# Side-chain replacements in a nanobody against a cyanobacterial regulator

The target is a helix-turn-helix transcriptional regulator from Cyanophyceae, possibly a single domain of it: MSTDEEKVHGLPGLRKKLGLTQEDIAKALGVSTRSVINWENGHHEPRLTIRQMKALCALLKLPIEQVPEDLSFNPENQNAERGSNTLSE

The starting binder is a nanobody (VHH): QVQLQESGGGLVQAGGSLRLSCAASAAGRKFPWMGWYRQAPGKERAAAAAANLDGDTPAADSVKGRFTISRDNAKNTVYLQMNSLKPEDTAVYYCAALYAGPGIIIYWGQGTQVTVSS

The target site takes in helix residues Leu14, Lys17, Leu18, Leu60 and Gln66, a strand from Asp4 to Lys7, and loop residues Met1, Thr3, Val8, Lys61, Leu62 and Pro68.

All structures and binding effects here are computed, not measured. Numbering runs sequentially along each chain, with no antibody scheme, and residues belong to the binder unless marked as the target's. Each variant is compared with the baseline, the best design so far. The first baseline is the starting nanobody, which the model cannot place reliably on the target.

## p.Asp56Pro + p.Tyr107Asn

Q: Neither Asp56 in CDR2 nor Tyr107 in CDR3 has an established partner. What do proline and asparagine do there?

A: The variant is predicted to bind worse and is set aside. Its position is also uncertain, so contacts cannot say whether the stiffer backbone or the lost ring matters.

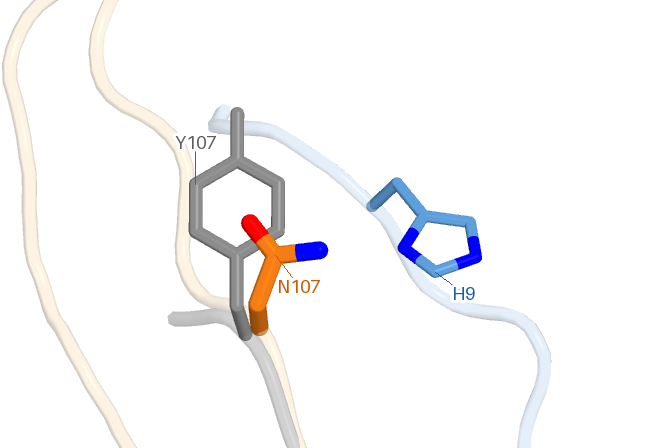
Here p.Tyr107Asn appears near target His9, with the old binder laid onto the new pose; close-ups show old side chains gray, new ones orange and target residues blue. Each close-up shows one of several predicted models, with close polar atoms joined by dashes; the text goes by what most predictions agree on, which may be fewer bonds.

## p.Ile105Lys + p.Ile106Tyr

Q: These neighboring CDR3 isoleucines have no known contacts. How do a positive charge and an aromatic ring fare in their place?

A: The pair is predicted to be harmful, and the baseline stays. Both side chains become larger and more polar, but no dependable interface emerges to explain the loss.

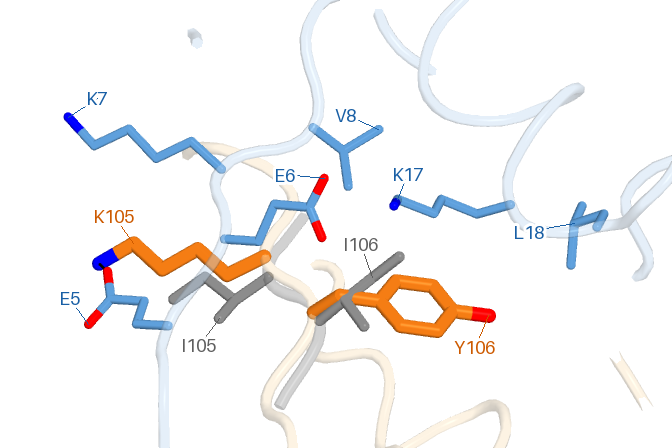
The replacements p.Ile105Lys + p.Ile106Tyr are drawn with target Glu5 to Val8, Lys17 and Leu18.

## p.Pro32Val + p.Ile106Leu + p.Tyr107Glu

Q: Pro32 in CDR1, like Ile106 and Tyr107, has no defined partner. What follows from freeing its backbone, reshaping residue 106 and making residue 107 acidic?

A: This variant is a poorer predicted binder and is dropped. It remains unplaced, and the three effects cannot be separated.

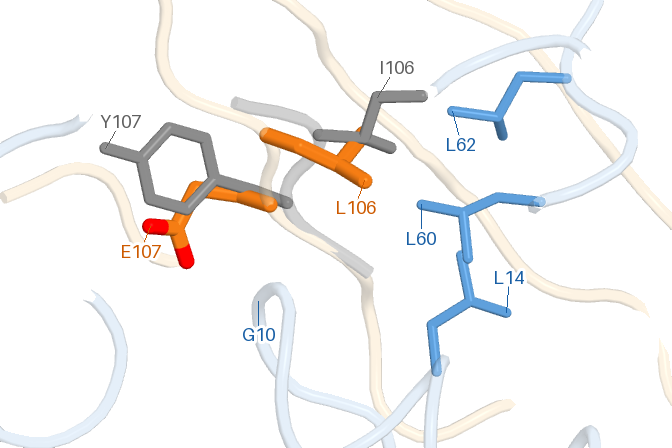
With the old binder overlaid on the new pose, p.Ile106Leu + p.Tyr107Glu appear beside target Gly10, Leu14, Leu60 and Leu62.

## p.Leu98Gln

Q: What Leu98 in CDR3 touches is unknown. Does a polar amide of similar size suit this position?

A: By the model, the variant is less likely to bind, so leucine stays. Hydrophobic character may matter here, though there is no trustworthy pose to confirm it.

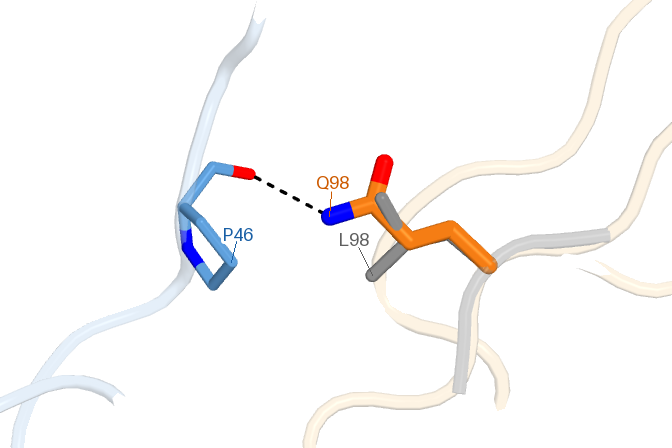
The replacement p.Leu98Gln is shown near target Pro46, with the old binder laid onto the new pose.

## p.Asp54Tyr + p.Ala100Pro + p.Ile104Leu

Q: Asp54 in CDR2 and Ala100 and Ile104 in CDR3 lack assigned contacts. What happens when they become tyrosine, proline and leucine?

A: The combination is computed to be unfavorable and is not kept. Proline could distort CDR3, but the docking is too uncertain to single out any replacement.

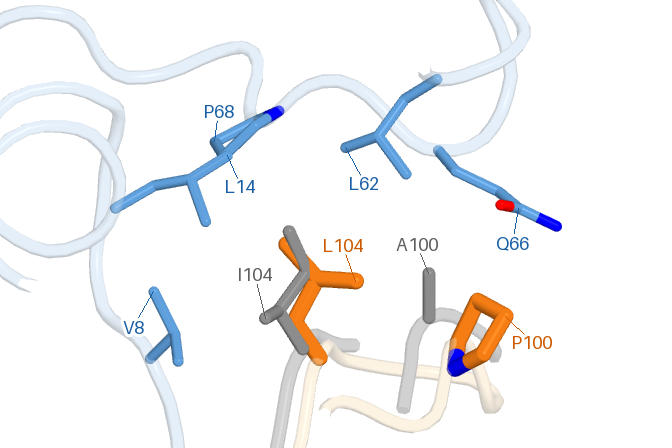
This view shows p.Ala100Pro + p.Ile104Leu with target Val8, Leu14, Leu62, Gln66 and Pro68.

## p.Ile106Ala

Q: Ile106 has no established partner. What is the effect of trimming its side chain to a methyl group?

A: The replacement is predicted to be harmful and is discarded. Since it comes alone, it suggests that position 106 benefits from some bulk, although no contacts are available to show why.

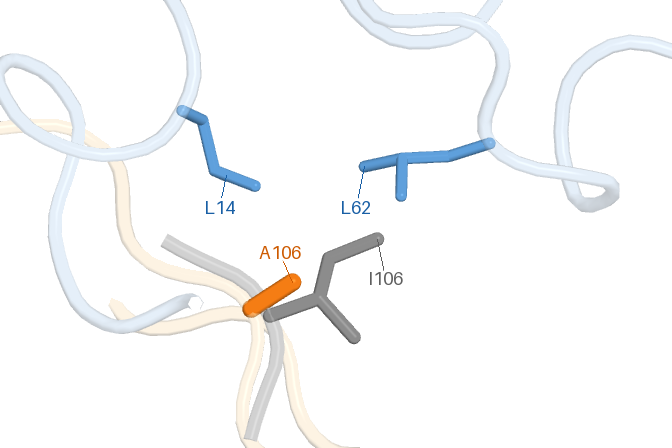
Target Leu14 and Leu62 accompany p.Ile106Ala, with the old binder overlaid on the new pose.

## p.Tyr107Phe

Q: The partners of Tyr107 are undetermined. What if it keeps its ring and loses its hydroxyl?

A: The change is predicted to be harmless, with no clear gain, so the baseline keeps tyrosine. The hydroxyl seems dispensable in this still unplaced design.

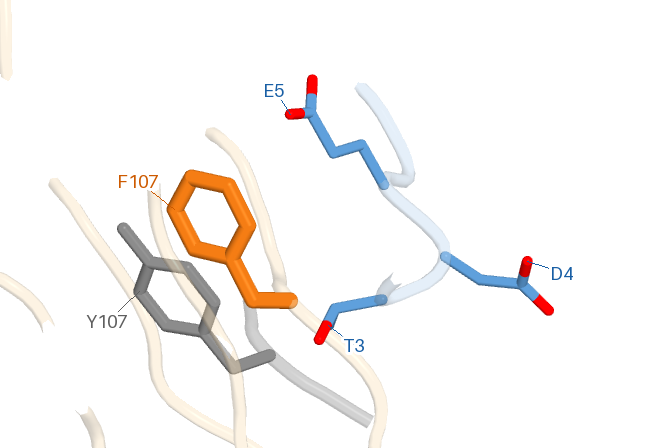
The replacement p.Tyr107Phe is drawn beside target Thr3, Asp4 and Glu5.

## p.Asp56Glu + p.Ile104Arg + p.Tyr107Ser

Q: Asp56, Ile104 and Tyr107 have no reliable contacts. How does the design respond to a longer acid, a long basic side chain and a small polar one?

A: It is predicted to bind worse, and the baseline holds. CDR3 gives up hydrophobic surface, a possible cause that the unsettled pose cannot confirm.

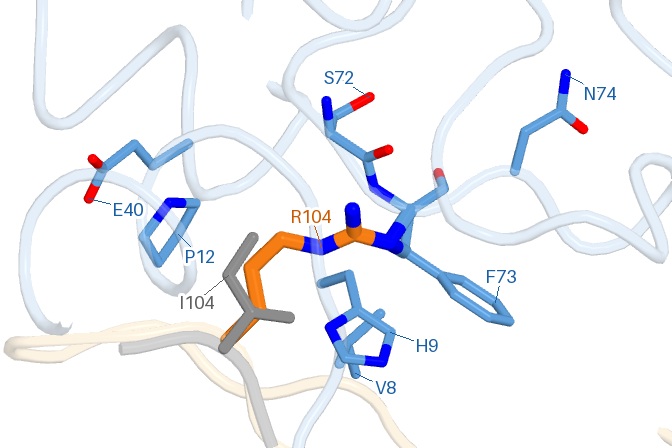
With the old binder laid onto the new pose, p.Ile104Arg appears among target Val8, His9, Pro12, Glu40 and Phe73.

## p.Ala100His + p.Ile104His

Q: Neither Ala100 nor Ile104 has a known partner. Do two polar rings suit this stretch of CDR3?

A: The model finds the variant less likely to bind, and it is left behind. Neither histidine makes a dependable contact, so the reason stays open.

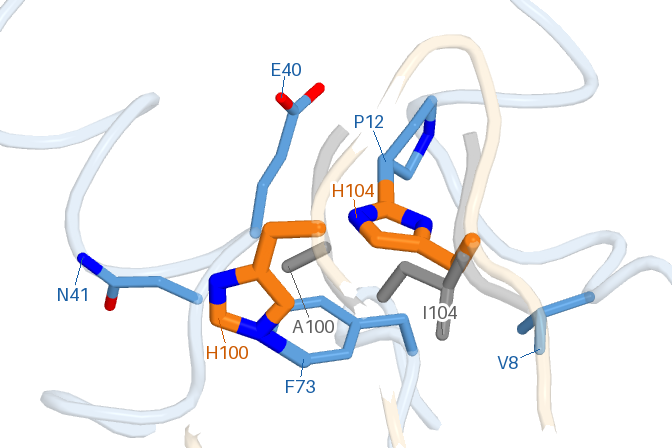
The replacements p.Ala100His + p.Ile104His appear with target Val8, Pro12, Glu40, Asn41 and Phe73, the old binder overlaid on the new pose.

## p.Trp33Ile

Q: Trp33 in CDR1 has no assigned contacts. What comes of exchanging its large ring system for a branched aliphatic group?

A: The variant is predicted to bind about as well, and tryptophan stays. With neither design firmly placed, this says little about what an interface would need here.

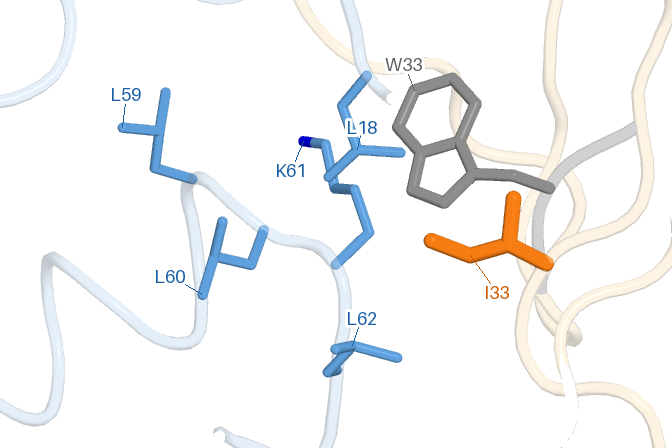
The replacement p.Trp33Ile is shown with target Leu18 and Leu59 to Leu62.

## p.Ala100Ile + p.Ile106Met

Q: Ala100 and Ile106 have no established partners. What happens when the first gains a branched hydrophobic side chain and the second a flexible, unbranched one?

A: The variant is a far better predicted binder and becomes the baseline. A credible pose appears, with Ile100 against target Leu62 and Gln66. Met106 rests on target Lys17 and forms a backbone-to-backbone hydrogen bond with target Glu6. Added hydrophobic packing may help seat CDR3 along the target's strand, but neither replacement can take the credit alone.

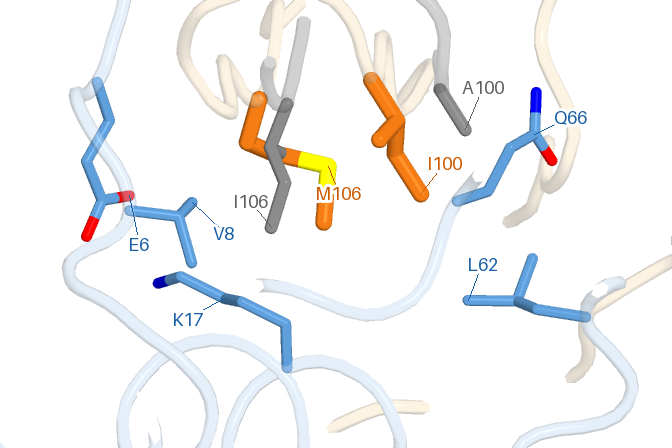
Here p.Ala100Ile + p.Ile106Met appear with target Glu6, Val8, Lys17, Leu62 and Gln66.

## p.Ile104Tyr + p.Tyr107His

Q: Ile104 pairs its backbone with target Val8 and touches target Val8 and Pro68, while Tyr107 lies against target Thr3 and Glu5. How do tyrosine and histidine compare?

A: The pair is computed to be unfavorable and is dropped. Tyr104 keeps the old contacts, reaches target Leu14 and hydrogen-bonds to the backbone of target Gln66. His107 retains target Glu5 but loses target Thr3. That loss or crowding at 104 may be responsible; extra contacts do not guarantee a better prediction.

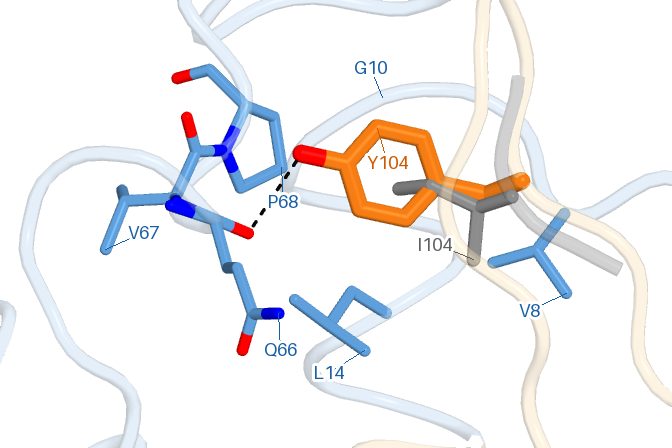
The replacement p.Ile104Tyr is drawn among target Val8, Leu14, Gln66 and Pro68.

## p.Ile100Gln + p.Ile104Ser + p.Tyr107Phe

Q: Ile100 touches target Leu62 and Gln66, Ile104 target Val8 and Pro68, and Tyr107 target Thr3 and Glu5. What if both isoleucines turn polar and the tyrosine loses its hydroxyl?

A: The variant is predicted to bind far worse and is rejected. The model can no longer place it reliably. Losing two hydrophobic side chains is the likelier cause, since p.Tyr107Phe alone is neutral, albeit in the starting design.

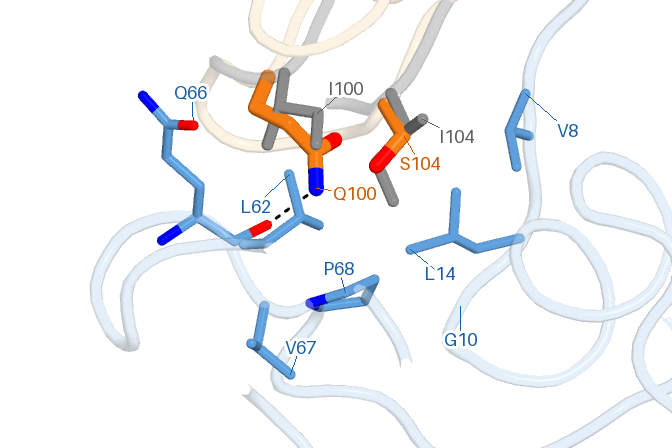
This view shows p.Ile100Gln + p.Ile104Ser with target Val8, Leu14, Leu62, Gln66 and Pro68.

## p.Lys30Thr + p.Pro32Ser + p.Trp33Tyr

Q: In CDR1, Lys30 has no lasting contact and Pro32 touches target Leu62 and Gln66. Trp33 meets target Leu18 and Lys61 and hydrogen-bonds to the backbone of target Leu60. How do threonine, serine and tyrosine fare?

A: Together they are predicted to be helpful, and all three enter the baseline. Thr30 has no steady partner, while Ser32 hydrogen-bonds to target Gln66. Tyr33 keeps the bond to target Leu60 and nestles against target Leu18 and Leu62.

Elsewhere, Tyr37 gains contact with target Lys17, Pro58 with target Leu18, and Asn52 bonds to the backbone of target Lys61, while Leu98 leaves target Leu14. The smaller ring may let the binder settle closer, though no replacement is isolated.

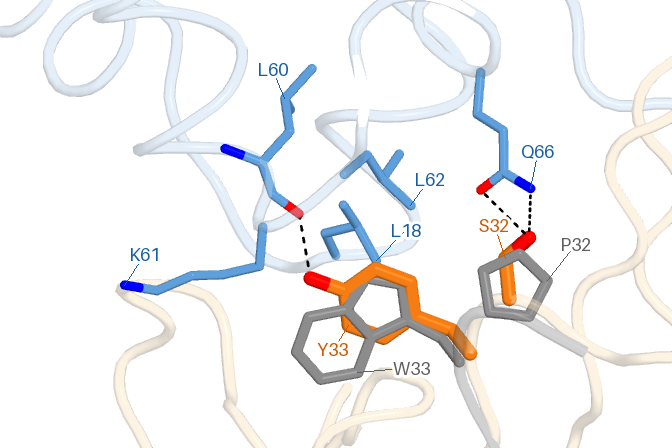
The replacements p.Pro32Ser + p.Trp33Tyr appear with target Leu18, Leu60, Lys61, Leu62 and Gln66.

## p.Ser32Asn + p.Ile100Asn

Q: Ser32 hydrogen-bonds to target Gln66, and Ile100 sits against target Leu62 and Gln66. What does asparagine do at both positions?

A: The variant is much less likely to bind, by the model, and the baseline stands. Asn32 still bonds to target Gln66, and Asn100 bonds to that residue's backbone but gives up the packing. New contacts from Asn52 to target Lys61 and Ile105 to target Lys7 do not compensate. Uncovering target Leu62 is probably costly, consistent with the earlier variant containing Gln100.

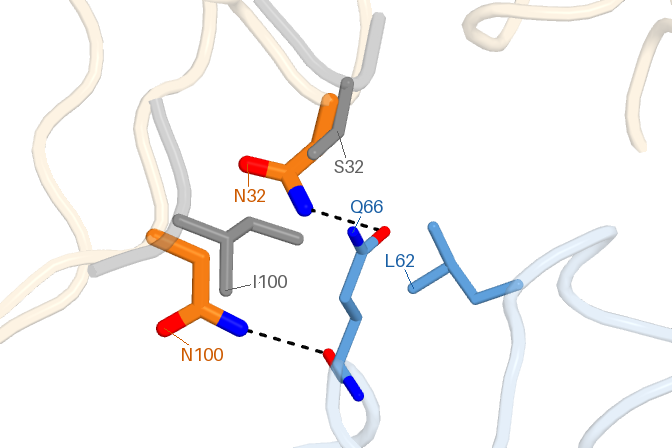
Target Leu62 and Gln66 are drawn with p.Ser32Asn + p.Ile100Asn.

## p.Ser32Ala + p.Tyr33Leu

Q: Ser32 bonds to target Gln66, while Tyr33 touches target Leu18 and Leu62 and bonds to the backbone of target Leu60. What follows when both become aliphatic?

A: The result is a poorer predicted binder, which is not kept. Ala32 has no lasting contact, and Leu33 retains only target Leu18. The contacts that Tyr37, Asn52 and Pro58 gained earlier disappear, although Asp54 forms a salt bridge with target Lys61 and Leu98 meets target Lys17. The lost hydrogen bonds plausibly help position the binder.

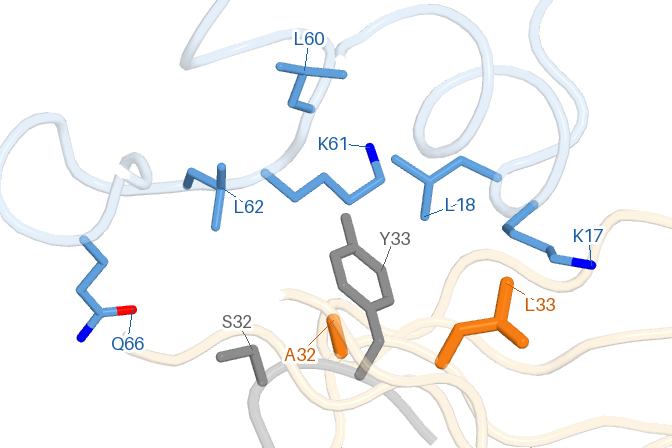
The replacements p.Ser32Ala + p.Tyr33Leu are shown with target Lys17, Leu18, Leu60 to Leu62 and Gln66.

## p.Pro58Ile

Q: Pro58 in CDR2 lies against target Leu18 and Leu20. How does isoleucine compare?

A: The variant is predicted to bind better and becomes the baseline. Ile58 touches target Leu18 and Lys61, while Asp56 loses its contact with that lysine. The larger hydrophobic side chain probably fits better between the leucine and the lysine's hydrocarbon stem.

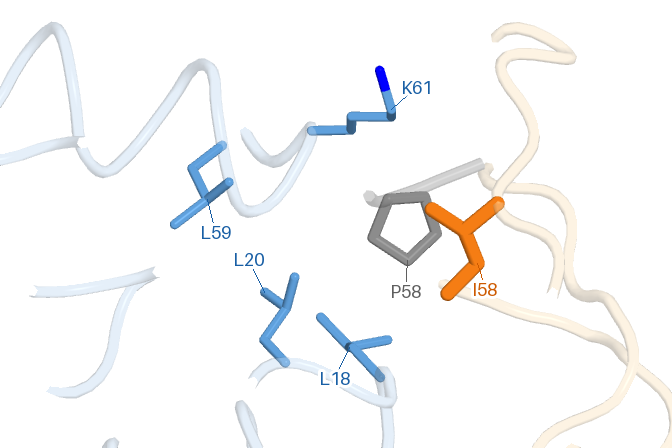
The replacement p.Pro58Ile appears with target Leu18, Leu20, Leu59 and Lys61.

## p.Ile58Asp

Q: Ile58 contacts target Leu18 and Lys61. What is the effect of an acidic side chain here?

A: It is computed to be highly unfavorable, so isoleucine stays. The pose becomes unreliable. Although a lysine is nearby, burying a charge against target Leu18 likely costs more than a salt bridge could return.

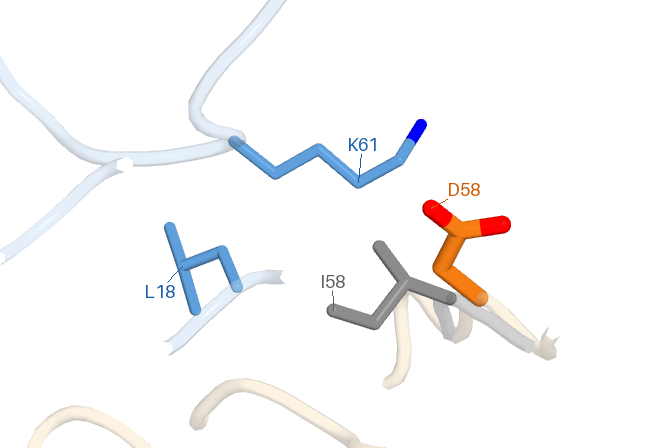
Laid onto the earlier design's pose, p.Ile58Asp is shown with target Leu18 and Lys61.

## The resulting design

The best design carries p.Lys30Thr + p.Pro32Ser + p.Trp33Tyr + p.Pro58Ile + p.Ala100Ile + p.Ile106Met: QVQLQESGGGLVQAGGSLRLSCAASAAGRTFSYMGWYRQAPGKERAAAAAANLDGDTIAADSVKGRFTISRDNAKNTVYLQMNSLKPEDTAVYYCAALYIGPGIIMYWGQGTQVTVSS

It is a far better predicted binder than the start, though the model is only moderately confident of its interface.

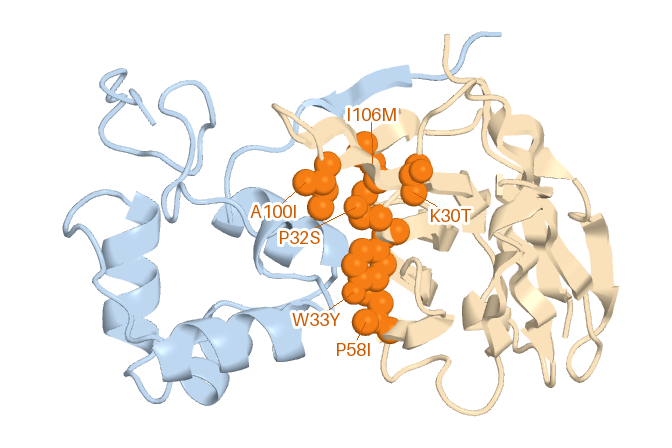
The whole final complex shows the target pale blue, the binder pale orange and the side chains that differ from the start as orange spheres.

## What this target wants from a binder

The predictions favor a binder that lies along the target's N-terminal strand. Ile104, Met106 and framework Trp108 pair their backbones with target Val8, Glu6 and Asp4, respectively. Ile105 and Tyr107 lie against target Glu5, and framework Val2 and Leu4 hydrogen-bond to target Thr3.

They also favor hydrophobic side chains at four positions: isoleucine at 58 against target Leu18, at 100 against target Leu62 and at 104 against target Val8 and Pro68, and methionine at 106 against target Lys17. Position 107 appears to prefer tyrosine or phenylalanine.

Around this packing, the favored design places hydrogen bonds from Ser32 to target Gln66, and from Tyr33, Tyr37 and Asn52 to the backbones of target Leu60, Lys17 and Lys61.

The predictions argue against aspartate at 58, alanine at 106 and glutamine at 98, each tried alone, the last two in the starting design. Less certainly, because the replacements come in groups, they discourage polar residues at 100 and 104 and removing both hydroxyls at 32 and 33.